# Shaping a minibinder against a cyanovirin-N domain

A methionine on a loop, with charged residues close by, is the landmark of this site on a cyanovirin-N domain-containing protein from Cyanophyceae.

Target sequence: MGSSYQYTCENISIHGDVISATCQRRDGSWNETSLSLRGIENIDGILEVTDPYARSSFQLSATNISIDGDVLSATCRRMDGLWNESSLVLNGIENIDGNLEYTGSP

Starting minibinder, 93 residues: QQNQQQRQQQIRQAQQRLRRLHRRMQRTRQNPGATEADYRRAIREFDRAADGDDDIGFEAYLQMAAAERQRIFEAFMAMAARRSELKAERARQ

Predicted complex (target, then binder):
């Protein structure tokens, strides 16, 4: 189903597994906020949510990690040592009064 | 030279860990009562050991014989496929 934060946040970026953005509060002011992505792993070069209650690990074997709206993309290492371009729609992330938060399952 | 010997011992230890985790995956596959959570845990433990914080685990994996790597890869992918089937079955209930 995806996420909704991308419609009320600007300057959305990612470093490792942490997304950062400038998100609008209900009073119209802006807040700098960040969120660690949950449960995303690299499974033989494919981004996959495996354990929504655990830290993500894909960033340990991926490069060129990027975000566009609620779509995460990365160049992920396959088990044979070769690399695969993979993308994943991020679910359940919202802007709650200027803060990025999970409000549903990743 | 001492660093090289330490690295080789770390690689051997990492290989032993990967072999134990491979056996855990196979035991999970052979257990008709295994749940989606059992599959998730076994997959995660192997992935972190082979593809985690440092490159010793991945180097250890790549240094295994090709036949052994193939068996481990097949087990890992079968685990991932079965976990997805179990997840889909739960969603239908």

Nothing here has been assayed: all structures and effects on binding are computed predictions. Each step makes one or more replacements in the parent, the best binder so far, which stays in place unless a variant outranks it.

## Step 1: F76->L

In short, what is the expected effect of F76->L on binding?

Prediction: Binding is expected to diminish. In the parent, F76 on helix 4 rests against target I43 and the loop methionine, M79. With leucine, the binder cannot be placed reliably. Leucine is still hydrophobic, so the ring's size and flat face may be what matters.

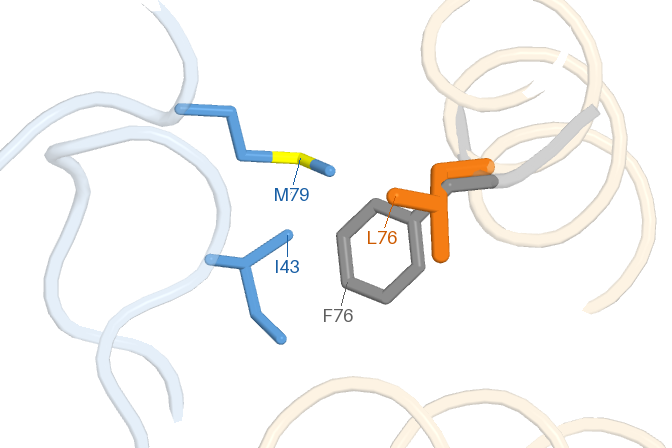
F76->L laid onto the parent's pose, with the old side chain gray, the new one orange, and target I43 and M79 blue. Only one of the repeated predictions is pictured each time, with dashes for its possible hydrogen bonds; the text goes by what most predictions agree on, which may be fewer bonds.

## Step 2: R44->S and D47->R

Do R44->S and D47->R sacrifice binding strength?

Prediction: No, modelled strength improves greatly, and both replacements are carried forward. On helix 2, D47 sits near the like charge of target E41, whereas R47 hydrogen-bonds to target S61 and the N42 backbone. Binder position 44 trades a salt bridge with target D51 and packing on A54 for a hydrogen bond to E41. The binder's own D51 gains contact with target L60. Relief of repulsion plausibly helps, though this step does not separate the replacements.

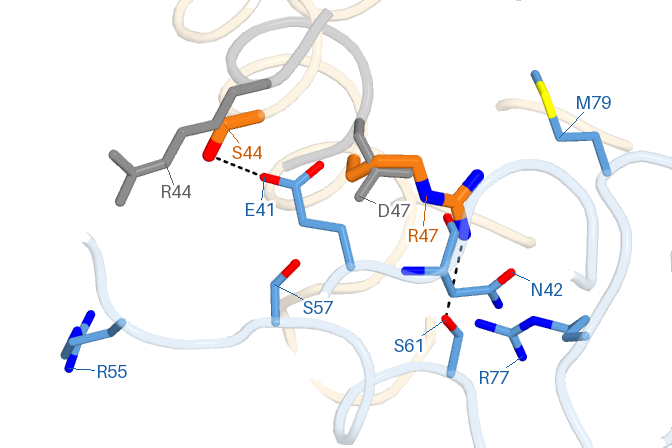
R44->S and D47->R with target residues including E41, N42 and S61.

## Step 3: S84->R

My budget covers only variants that improve binding. Does S84->R qualify?

Prediction: It qualifies; predicted binding goes up, and this variant becomes the parent. S84 on helix 4 has no lasting partner, while the longer, positive arginine reaches target E48. That carboxylate already pairs with binder R83 and appears to welcome a second salt bridge.

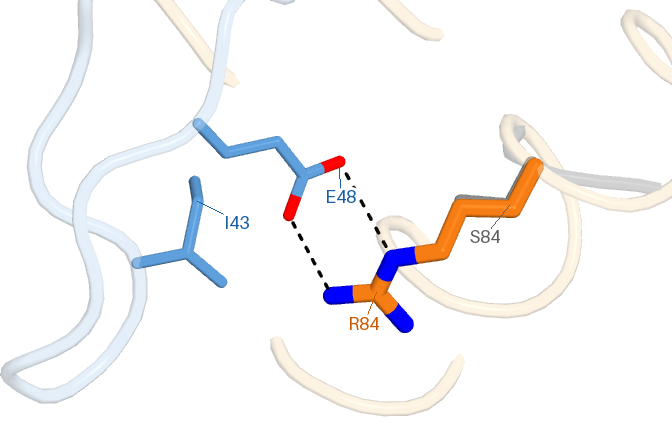
S84->R with target I43 and E48.

## Step 4: M77->H

Does M77->H leave affinity intact?

Prediction: No, computed affinity drops. M77 on helix 4 lies against target I43 and D44. Histidine adds a hydrogen bond to D44 but lets go of I43. Binder F46, D51 and F73 also lose packing against target M79, L60 and D44, respectively. A flexible, nonpolar chain seems to fit better than a polar ring.

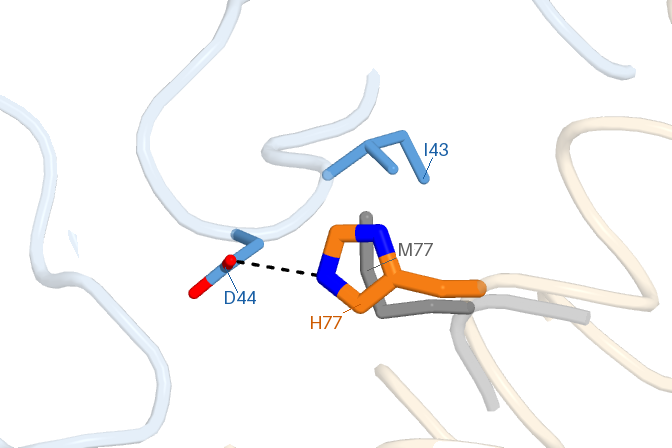
M77->H beside target I43 and D44.

## Step 5: R40->K and R47->S

Briefly, how should R40->K and R47->S affect binding?

Prediction: They are expected to diminish it sharply. On helix 2, K40 still touches target T50 and D51 but lacks arginine's salt bridge to the latter. S47 only grazes target E41 and N42, apparently too short for the hydrogen bonds to N42 and S61. Either loss could contribute.

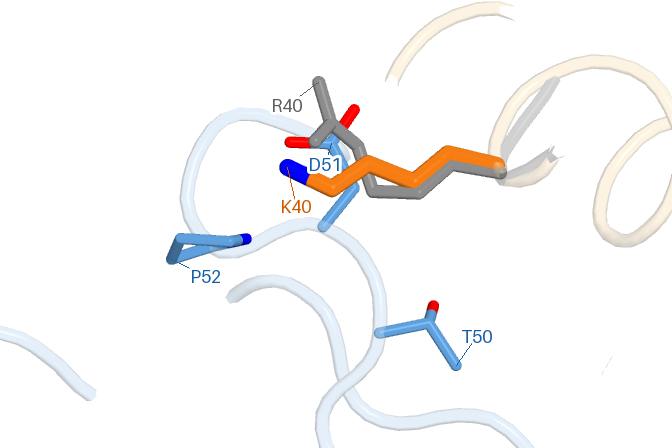
R40->K with target T50, D51 and P52.

## Step 6: R48->Q and M77->T

Is binding strength sacrificed with R48->Q and M77->T?

Prediction: Yes, much of the predicted strength goes, and no dependable pose emerges. The parent's R48, on helix 2, hydrogen-bonds to the backbone of target R55 and leans on S57, while its M77 covers target I43 and D44. Both new side chains are shorter and may fall short of these partners.

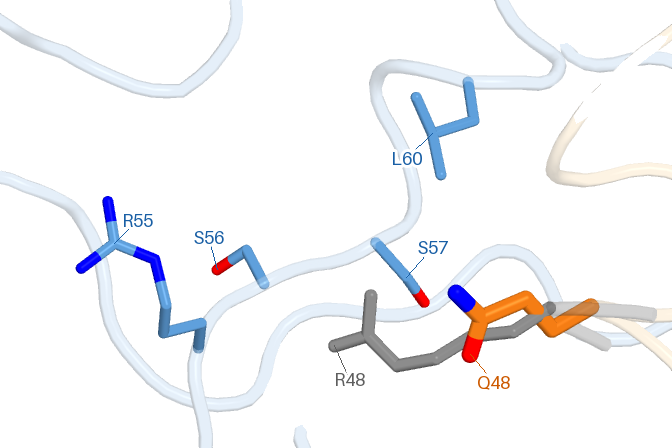
R48->Q with target R55, S56, S57 and L60.

## Step 7: E36->P and R47->H

If only stronger binders merit funding, does E36->P with R47->H qualify?

Prediction: It doesn't; modelled binding falls steeply. H47 keeps the hydrogen bond to the target's N42 backbone but misses S61, and binder R48 loses its bond to the target's R55 backbone. Histidine probably lacks arginine's reach and charge. E36, early in helix 2, only brushes target T50, and proline makes no steady contact, though it could alter the helix.

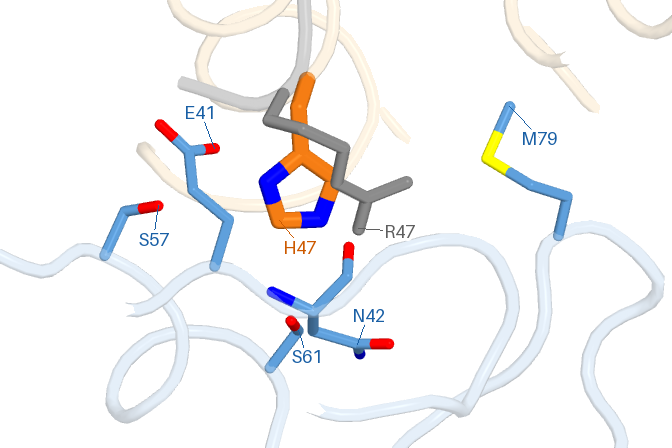
R47->H with target residues including E41, N42 and S61.

## Step 8: R83->Q and R84->M

Does affinity stay intact with R83->Q and R84->M?

Prediction: No, predicted affinity drops a long way. Both salt bridges from helix 4 to target E48 disappear. Binder Q83 and K87 form hydrogen bonds to the target backbone at T50 and V49, but M84 scarcely meets E48, and several helix 2 contacts slip. Neutral side chains seem a poor match for this acidic spot.

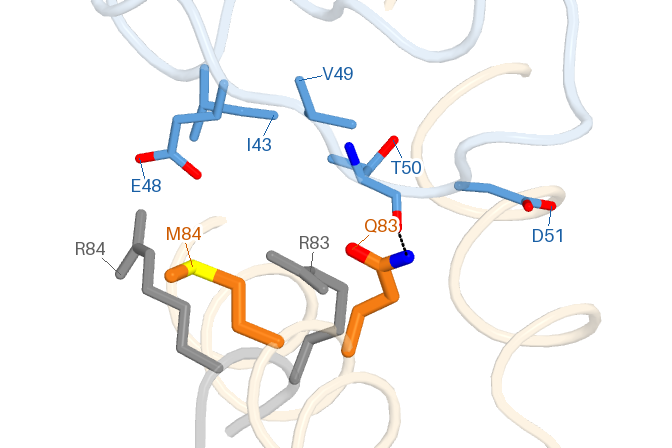
R83->Q and R84->M with target residues including E48, V49 and T50.

## Step 9: R83->K

For a short report, what is the expected effect of R83->K?

Prediction: It is expected to diminish binding. Lysine keeps the packing against target T50 but loses the salt bridge to E48. Positive charge alone appears insufficient: arginine's longer reach and broad guanidinium group may let it serve both partners at once.

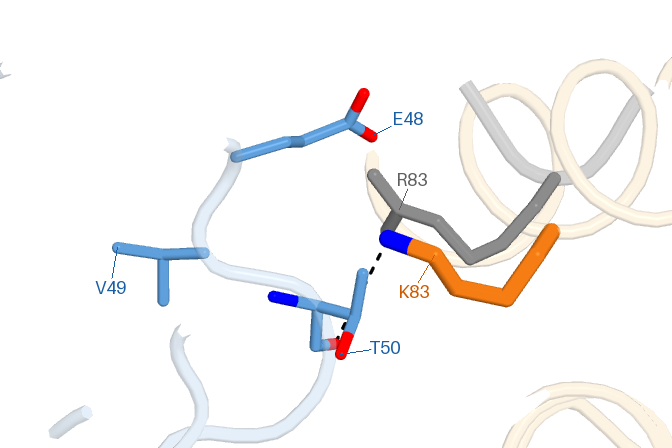
R83->K beside target E48, V49 and T50.

## Step 10: D51->Y

Does the binder replacement D51->Y sacrifice strength?

Prediction: Yes, computed strength suffers heavily, and the variant has no trustworthy placement. On helix 2, the parent's D51 forms a salt bridge with target R77, hydrogen-bonds to S61 and nestles against L60 and S61. Tyrosine removes the charge and adds bulk where a small acid seems to fit closely.

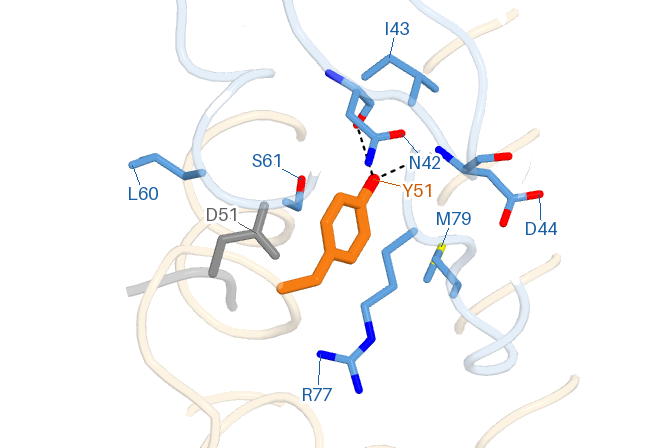
Binder D51->Y with target residues including L60, S61 and R77.

## Step 11: R47->T and A80->I

I can afford only improvements in binding. Does R47->T with A80->I qualify?

Prediction: It doesn't; predicted binding goes far down. I80 on helix 4 packs against target I43, which alanine hardly reaches, but T47 loses the hydrogen bonds to target N42 and S61. Binder R40, S44 and M77 shed contacts too. Serine, histidine and threonine at position 47 all accompany large losses, suggesting a need for arginine, although each comes with another replacement.

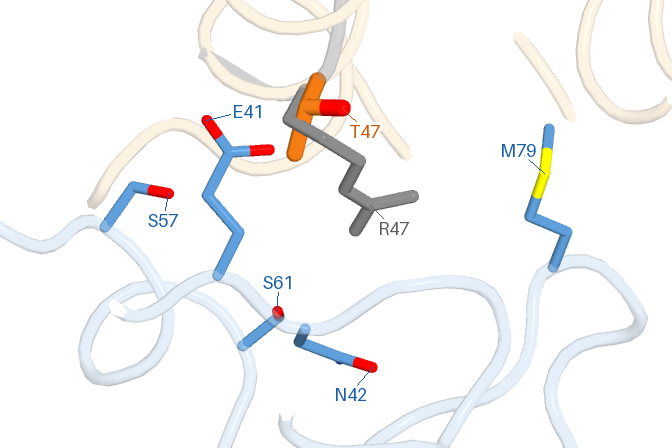
R47->T with target residues including E41, N42, S57 and S61.

## Step 12: R40->K and R84->Y

Do R40->K and R84->Y leave affinity intact?

Prediction: No, modelled affinity drops severely. In the parent, these arginines form salt bridges from separate helices, R40 to target D51 and R84 to target E48. Disturbing both may loosen the hold on these acids, but the variant's pose is too uncertain to tell.

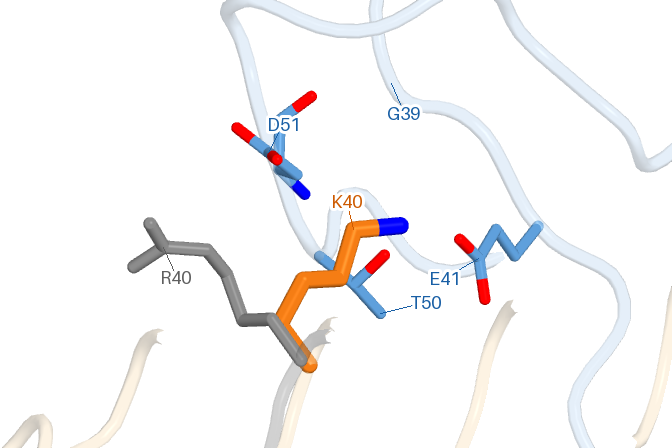
R40->K laid onto the parent's pose, with target G39, E41, T50 and D51.

## Step 13: F73->Y and F76->R

What should F73->Y and F76->R do to binding?

Prediction: They are expected to diminish it greatly, leaving no reliable pose. Both helix 4 phenylalanines press on target M79, with F73 also meeting target D44 and F76 meeting target I43. A charge facing I43 and M79 is probably costly, though tyrosine's added hydroxyl may contribute.

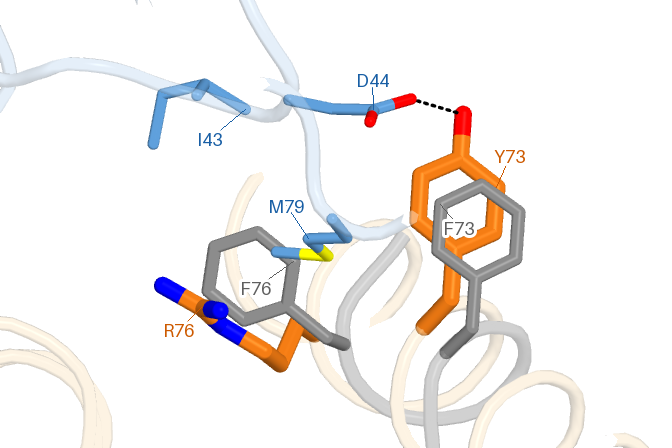
F73->Y and F76->R with target I43, D44 and M79.

## Step 14: D55->W

Does D55->W give up binding strength?

Prediction: Yes, predicted strength is sacrificed. D55, in a binder loop, forms a salt bridge with target R77. Tryptophan instead lies against target R77 and W83, and binder R47 now sits near the like charge of R77. The new packing apparently cannot repay the lost charge balance.

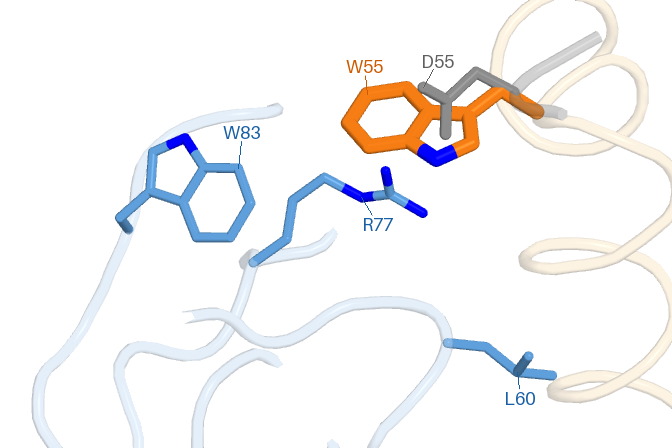
D55->W with target L60, R77 and W83.

## Step 15: D51->N and A80->K

With a budget for tighter binders only, does D51->N plus A80->K qualify?

Prediction: It doesn't; computed binding falls sharply, and the complex cannot be modelled with confidence. Asparagine keeps roughly aspartate's size but lacks the charge that pairs with target R77. Lysine introduces a long, charged chain beside the target's nonpolar I43. Either could be responsible.

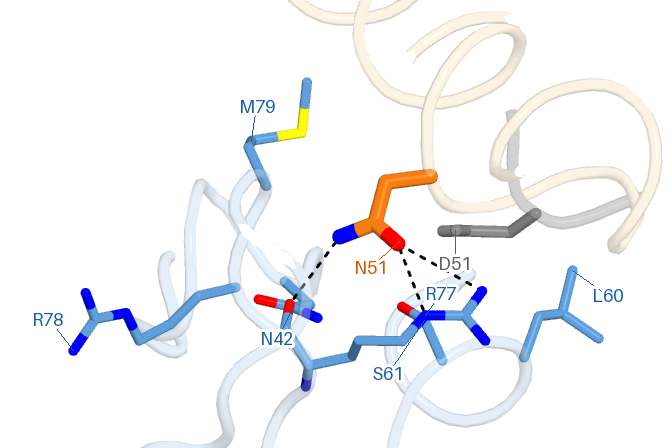
Binder D51->N with target residues including L60, S61 and R77.

## Step 16: F73->R and R83->L

Is affinity left intact by F73->R and R83->L?

Prediction: Yes, predicted affinity is about the same, so the parent stays. R73 keeps contact with target M79 and adds a salt bridge to D44. L83 still touches target T50 but cannot pair with E48, while binder K87 gains a hydrogen bond to the target's V49 backbone. The gains may offset the loss.

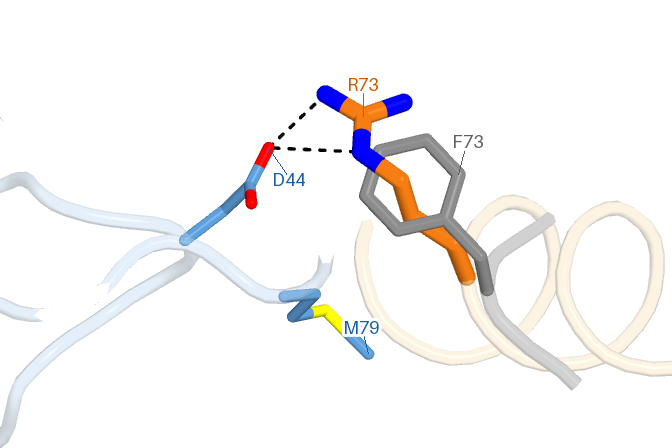
F73->R beside target D44 and M79.

## Step 17: F58->E

Put briefly, what effect is expected from F58->E?

Prediction: Binding is expected to diminish greatly, with no convincing pose. F58 on helix 3 spreads across target R77, M79 and G81. Glutamate could in principle pair with R77, but this surface seems to call for a broad, nonpolar ring.

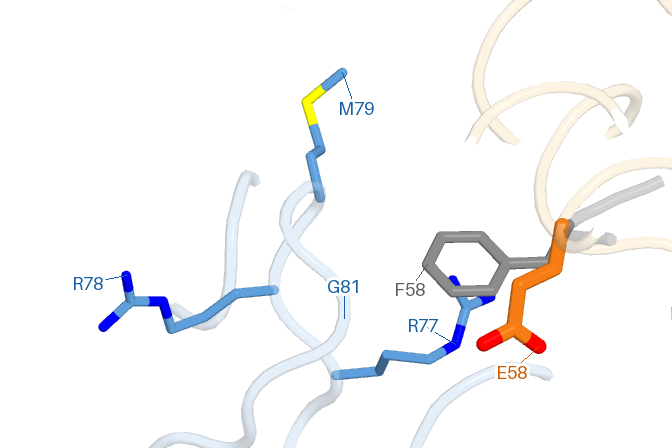
F58->E with target R77, R78, M79 and G81.

## Step 18: S44->R and L62->M

Do S44->R and L62->M sacrifice binding strength?

Prediction: No, modelled strength improves greatly, and both are kept. Back at binder position 44, arginine exchanges serine's hydrogen bond to target E41 for a salt bridge with target D51 and packing on A54. M62 on helix 3 only skims target M79 and D80, much as leucine skims M79. The contacts point toward R44, without isolating it, and suggest that step 2 gains despite its serine.

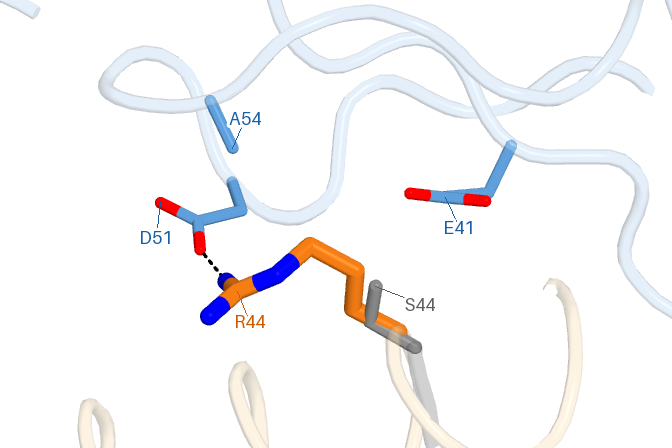
S44->R with target E41, D51 and A54.

## What does this target want from a binder?

The best design overall comes from step 18. It carries D47->R, L62->M and S84->R and is predicted to bind far better than the start.

Final sequence: QQNQQQRQQQIRQAQQRLRRLHRRMQRTRQNPGATEADYRRAIREFRRAADGDDDIGFEAYMQMAAAERQRIFEAFMAMAARRRELKAERARQ

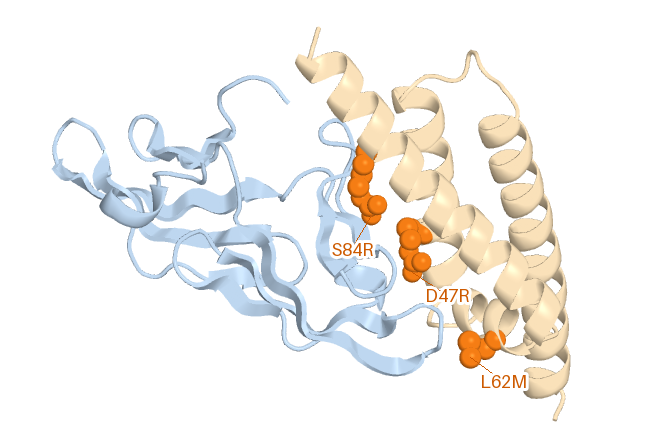
The final complex, with the target pale blue, the binder pale orange and side chains that differ from the start as orange spheres.

The predictions favor a nonpolar cradle for target M79 and I43, built from binder F46, F58, Y61, F73, F76 and M77. Phenylalanine is preferred at 58 and 76 and methionine at 77, while 73 accepts arginine, at least alongside R83->L.

Around this core, they favor matched charges: binder arginines at 40 and 44 for target D51, arginines at 83 and 84 for target E48, and aspartates at 51 and 55 for target R77. Binder R47 and R48 add hydrogen bonds to the target backbone at N42 and R55. Several of these preferences rest on paired replacements.

The predictions weigh against shortening those arginines, placing an acid near target E41, putting charge at binder positions 58 or 76, and exchanging the two aspartates for bulky rings.